An arginine, long and positively charged, sits on a strand of our target, the 50S ribosomal protein L19 from Enterococcus. Against this strand and its neighbours lies a helical minibinder of 69 residues. All structures and binding changes here are computational predictions, not observations.

Target sequence: MMKMMEIKILKIGDEVTAQTVDGSLKTGIVTTFGQHVVIISCGAYRYTVRKSELKAQGYRMPPYKKHVHFALQPNVKRA

Starting binder: NPEGANLSPRERRMKRRMIRRYARRVIRYSRLGDRRRARRAYSKMFRVVDELGSGRAYRLHDALSPLLQ

Backbone model:
């Protein structure tokens, strides 16, 4: 029963507690990955957390595709 | 700075204007009860906010989140 036994790649739906860009400490569910930040949801509110903050807590970030209209499902295209 | 460091002052001003236009759309669609369009505007706003990378823009984006209820 080790709390550090799982170094895991953060994913949508995970619960985290982190300092937001506002400076406040919030607990919420990951809803969105940006390039430099992650958005967490707490009730009706969403808060922005820097990836650097989550990495400092031991989380790893999923791969991020830069400068593309990212389609997690390849059946949707821009052109 | 990854993305924001590559922006000229003119580009930063343009992105701030885009962010404000999307923010007004979030507010307008929320007031009309159009949840789908409010959420879409909010998602588009986020993309520009993250490209700009300013803490102030992130805070504005976060402050609007209750409107998506």
């Amino acid at each position: 029963m080790m709390k550090m036994m799982e170094i895991k790649i953060l994913k949508i739906g995970d619960e985290v507690t982190a300092q937001t860009v506002d400076g406040s400490l919030k607990t919420g569910i990951v809803t969105t990955f940006g390039q430099h930040v992650v958005i967490i949801s707490c009730g009706a509110y969403r808060y922005t957390v820097r990836k650097s903050e989550l990495k400092a807590q031991g989380y790893r970030m999923p791969p991020y595709k830069k400068h593309v209209h990212f389609a997690l499902q390849p059946n949707v295209k821009r052109a | 700075n990854p993305e924001g460091a590559n922006l000229s002052p003119r580009e930063r001003r343009m992105k701030r204007r885009m962010i404000r236009r999307y923010a007004r759309r979030v507010i307008r669609y929320s007031r009309l009860g159009d949840r789908r369009r409010a959420r879409r505007a909010y998602s588009k706003m986020f993309r520009v906010v993250d490209e700009l990378g300013s803490g102030r823009a992130y805070r504005l984006h976060d402050a609007l989140s209750p409107l998506l209820q």

The binder's second helix sets Phe46 and Asp50 against the target's stretch from Thr32 to Ile39. Its third helix runs along target Tyr45 to Thr48, which includes that arginine, Arg46. Mutations always refer to the binder, and each round starts from the best design so far, the parent sequence.

## Round 1

The Glu3Leu + Ser65Tyr form of the binder is predicted to grip the target far less tightly. In the parent sequence, Glu3 rests on target His36, and Ser65 hydrogen-bonds to the backbone of target Arg46. The variant cannot be placed reliably, so its contacts are unknown.

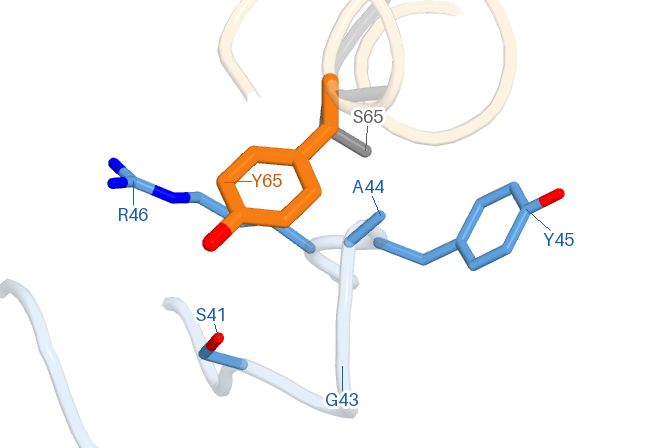
Ser65Tyr laid onto the earlier pose, with the old side chain gray, the new one orange, and target residues including Tyr45 and Arg46 blue. Each close-up shows one of several predicted models, with close polar atoms joined by dashes; a bond that most other predictions lack is treated as absent in the text.

## Round 2

Introduced into this binder, Pro2Ala + Ser65Val is a large predicted setback for binding. Pro2 originally touches target His36, and again no trustworthy pose emerges. Valine lacks serine's hydroxyl, a possible cause that we cannot separate from the loss of proline.

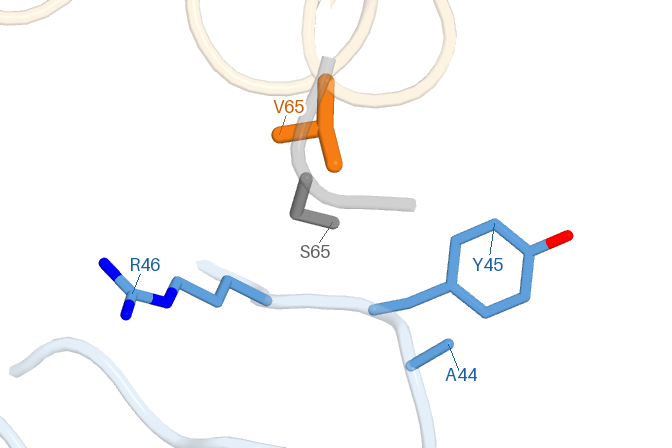
Ser65Val beside target Ala44, Tyr45 and Arg46.

## Round 3

The Asp62Glu + Leu68Val variant is computed to bind much less strongly than the parent sequence. Glutamate keeps the hydrogen bonds to target Thr48, but leaves target Arg46 and approaches target Asp22, suggesting repulsion between negative charges. Binder position 68 only grazes target Arg46 either way.

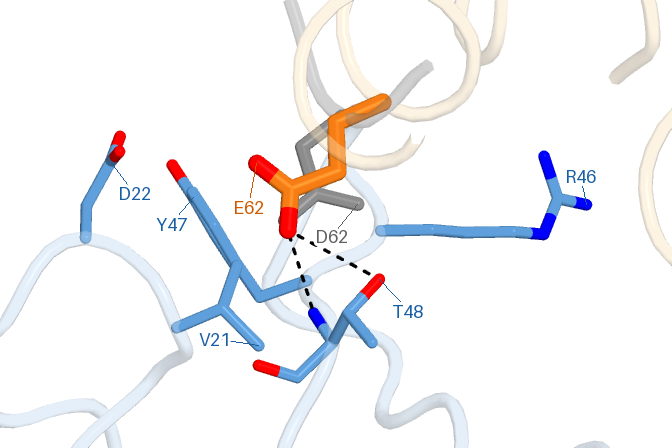
Asp62Glu with target Asp22, Arg46, Tyr47 and Thr48.

## Round 4

With Ser30Arg + Gly55Glu, predicted binding gets better. Binder position 30, previously out of contact, now puts a positive charge near target Arg46, while Glu55 brushes target Val21 as well as Arg50. Neither change readily explains the gain, although binder Tyr42 newly settles against target Arg46, which may help. Both mutations enter the parent sequence.

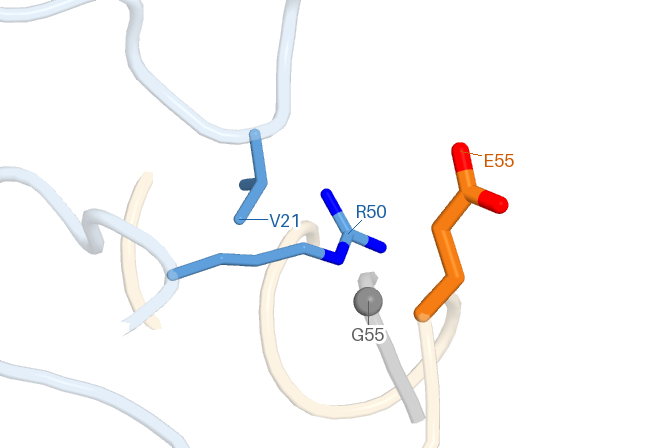
Gly55Glu near target Val21 and Arg50, with the old binder laid onto the new pose.

## Round 5

Next to the parent sequence, the Gly53Asn + Gln69Asn variant is predicted to bind better. Asn53 reaches target His36, where glycine makes no lasting contact. Asn69 stays against target Ala44 and adds a hydrogen bond to its backbone, perhaps because the shorter amide is better placed. Either could be responsible, and both are carried forward.

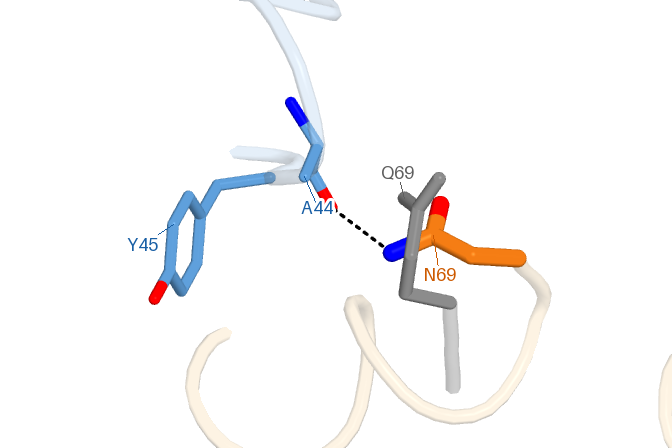
Gln69Asn beside target Ala44 and Tyr45.

## Round 6

In modelled binding, the Arg59Ala + Ser65Ile variant is severely impaired. Ala59 gives up light contact with target Val21 and Asp22. Ile65 lies against target Tyr45 and Arg46 but loses serine's hydrogen bond to the backbone, which nonpolar contact may not repay.

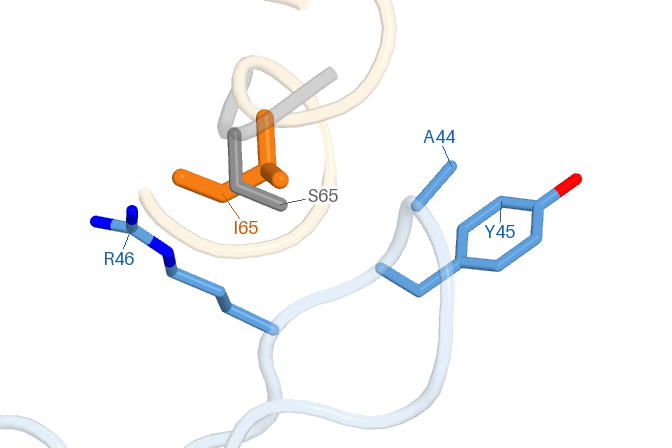
Ser65Ile with target Ala44, Tyr45 and Arg46.

## Round 7

The Pro9Glu + Ala38Val form is expected to grip the target about as tightly as the parent sequence, which is retained. These positions, in the binder's first and second helices, make no lasting contact with the target before or after.

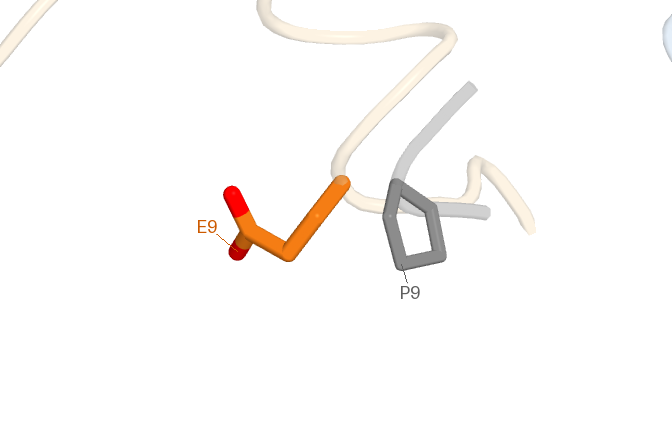
Pro9Glu, with the old binder laid onto the new pose and no target residue near enough to draw.

## Round 8

His61Leu + Asn69Gln is a predicted setback for binding. In the binder's third helix, His61 rests on target Ile39, whereas leucine only skims Ile39 and Thr48. Gln69 still touches target Ala44 but loses the backbone hydrogen bond. Each loss plausibly contributes.

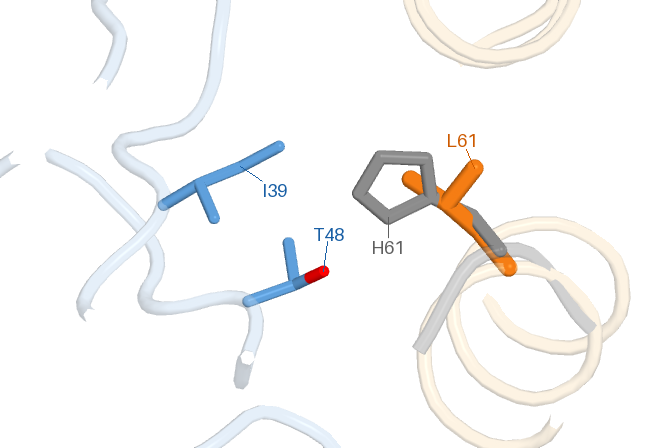
His61Leu near target Ile39 and Thr48.

## Round 9

The Asn6Gly + Ser43Asn variant is computed to bind about as strongly as the parent sequence, and is not kept. Neither position engages the target in either form. Elsewhere, binder Arg39 nears the like-charged target Arg46 and binder Ser65 touches target Tyr45, with no evident net effect.

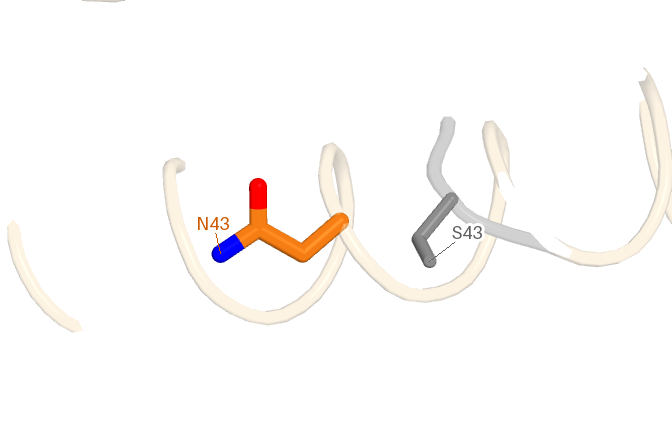
Ser43Asn, with no target residue close enough to show.

## Round 10

When it comes to Phe46Ile + Ser65Trp, predicted binding gets worse. The ring of binder Phe46 covers target Thr32, Gly34, Val37 and Ile39, while isoleucine reaches only Ile39. Trp65 adds contact with target Tyr45 and hydrogen-bonds to the backbone of target Ala44 instead of Arg46, which gains a bond from binder Tyr42. The uncovered patch may outweigh these gains.

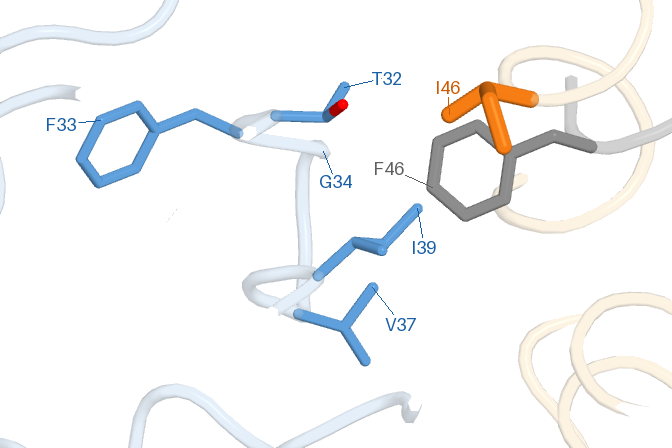
Phe46Ile facing target Thr32, Gly34, Val37 and Ile39.

## Round 11

Compared with the parent sequence, Tyr42Leu + Pro66Ala is modelled to bind worse. Leu42 loses tyrosine's contact with target Arg46, while Ala66, like proline, meets target Tyr45. The damage seems to spread: binder Phe46 leaves target Thr32, binder His61 leaves target Ile39, and binder Ser65 loses its hydrogen bond.

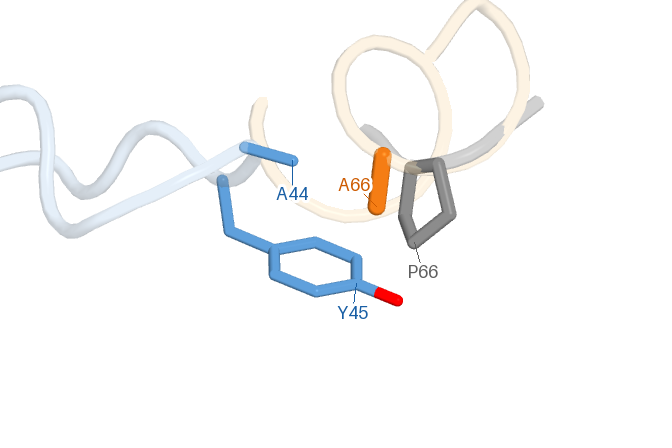
Pro66Ala beside target Ala44 and Tyr45.

## Round 12

Binding-wise, the Tyr42Asn + Asp50Thr variant is predicted to be greatly impaired. Asn42 trades packing against target Arg46 for a hydrogen bond. Thr50 keeps aspartate's contacts with target Gly34 and Gln35 and adds a bond to the backbone of target His36. The contacts do not explain so large a drop, though losing the ring or the negative charge may matter.

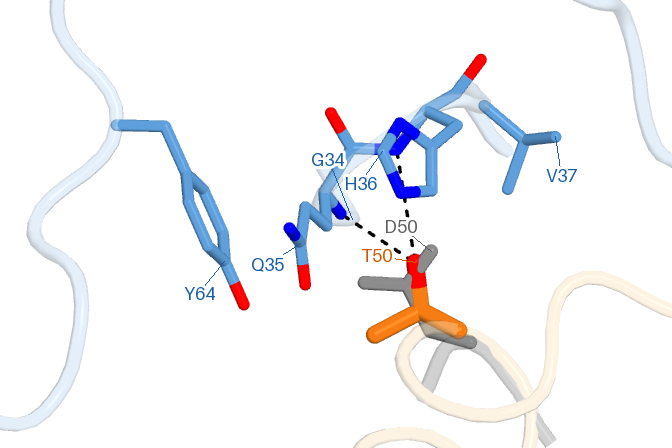
Asp50Thr with target Gly34, Gln35 and His36.

## Round 13

The Asn1Gly + Ala5Ser form is predicted to hold the target about as tightly as before, so the parent sequence stands. Gly1 loses a hydrogen bond to target His36, and binder position 5 remains out of contact. That bond, made from a terminal loop, is probably worth little.

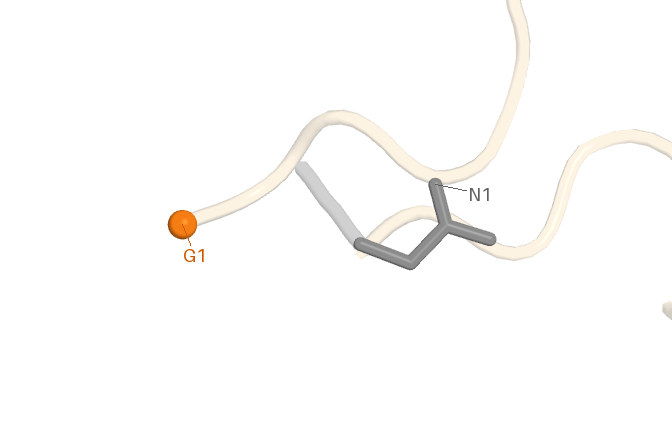
Asn1Gly, with the old binder laid onto the new pose and no target residue within drawing range.

## Round 14

Introduced into the parent sequence, Asp62Glu + Asn69Asp is a setback for computed binding. Glu62 again keeps its bonds to target Thr48 while approaching target Asp22, so repulsion is again plausible. However, Asp69 also lets go of target Ala44, and binder His61 leaves target Ile39. A new hydrogen bond from binder Asn53 to target Arg50 apparently cannot compensate.

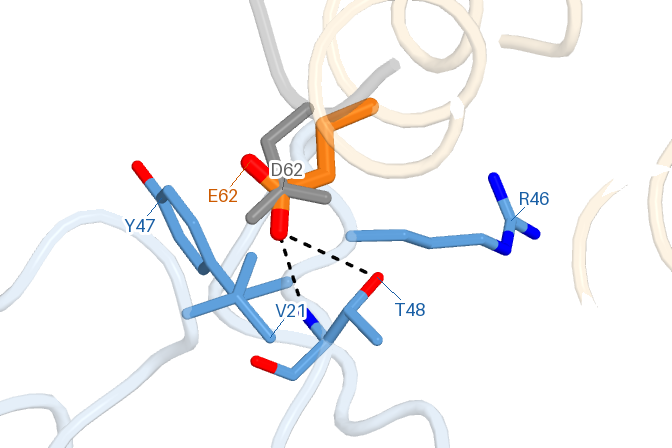
Asp62Glu with target Val21, Arg46, Tyr47 and Thr48.

## Round 15

The Phe46Val + Asn69Tyr variant is expected to bind far less strongly than the parent sequence. Valine, like isoleucine earlier, retains only target Ile39. Tyr69 exchanges the bond to target Ala44 for contact with target Arg46. These losses probably dominate, although binder His61 gains contact with target Arg46 and Thr48.

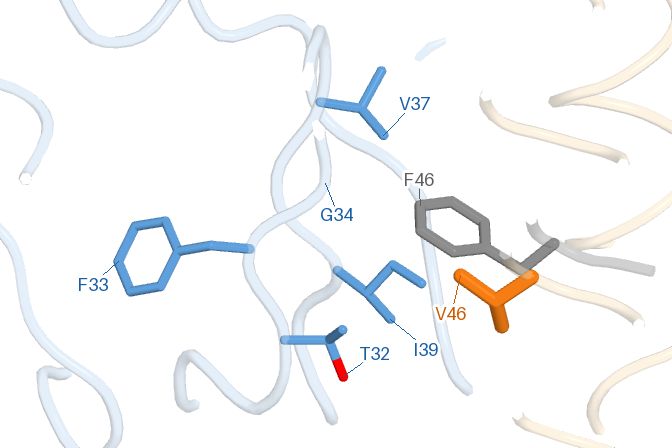
Phe46Val facing target Thr32, Gly34, Val37 and Ile39.

## Round 16

With Tyr58Phe + Ser65Asp, predicted binding gets much worse. Phe58 sits on target Val21, Val37 and Thr48, as tyrosine does. Asp65 keeps the backbone bond to target Arg46 and adds a salt bridge with it, so the contacts fail to explain the result. Stripping water from a carboxylate may be costly, or the tyrosine hydroxyl may matter.

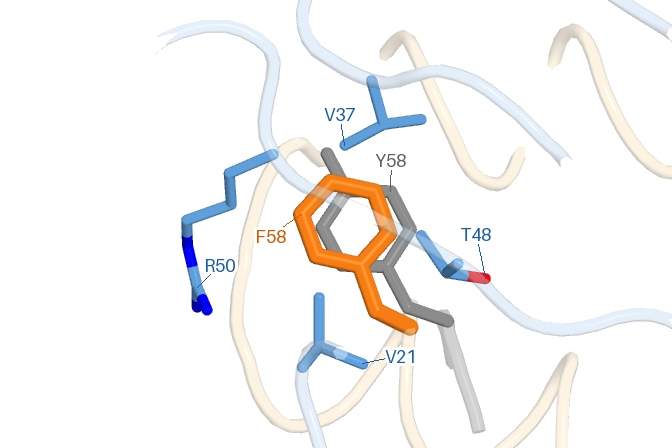
Tyr58Phe near target Val21, Val37 and Thr48, with the old binder laid onto the new pose.

## Round 17

Next to the parent sequence, the Arg30Ser + Asn53Phe variant is predicted to bind far worse. Neither Arg30 nor Ser30 has a stable target contact here, and Phe53 meets target His36 as asparagine does. Binder Tyr58 loses target Val21, hinting at a shifted fit, but the cause remains unclear.

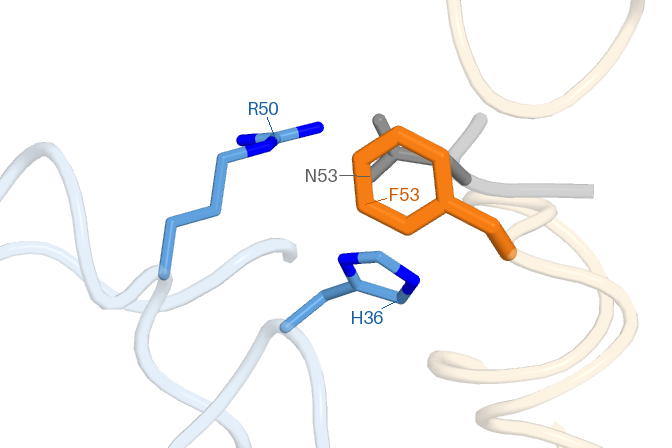
Asn53Phe beside target His36 and Arg50.

## What the target wants

The best design is that of round 5, carrying Ser30Arg + Gly53Asn + Gly55Glu + Gln69Asn. It is predicted to bind far better than the start, with a confidently modelled interface.

Final binder: NPEGANLSPRERRMKRRMIRRYARRVIRYRRLGDRRRARRAYSKMFRVVDELNSERAYRLHDALSPLLN

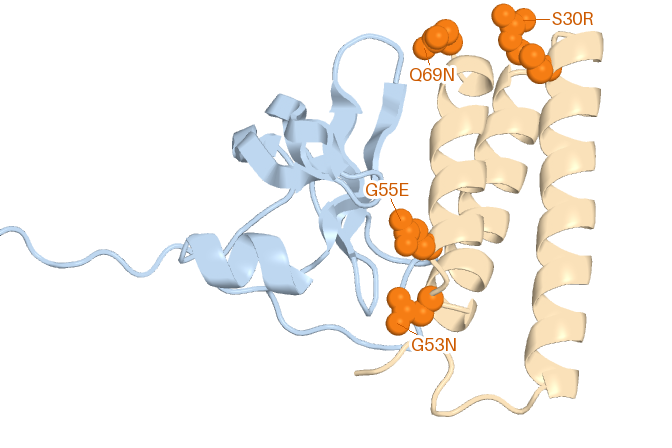
The final complex, with the target pale blue, the binder pale orange, and side chains that differ from the start as orange spheres.

Because mutations come in pairs, preferences at single positions are inferences. The predictions favor rings on the binder for packing: Phe46 over target Val37 and Ile39, Tyr42 against target Arg46, and His61 on target Ile39. The best design also keeps Tyr58 on target Val21 and Val37, and Pro66 on target Tyr45.

They also favor short polar side chains that hydrogen-bond to the target's backbone: binder Asp50, Asp62, Ser65 and Asn69 pair with target Gln35, Thr48, Arg46 and Ala44, respectively. At the margins, they favor keeping binder Arg30, Asn53 and Glu55, while binder positions 1, 5, 6, 9, 38 and 43 tolerate the changes tried.

In the binder, the predictions argue against a smaller aliphatic residue at 46, a longer acid at 62 that approaches target Asp22, and bulky, branched or acidic replacements for Ser65.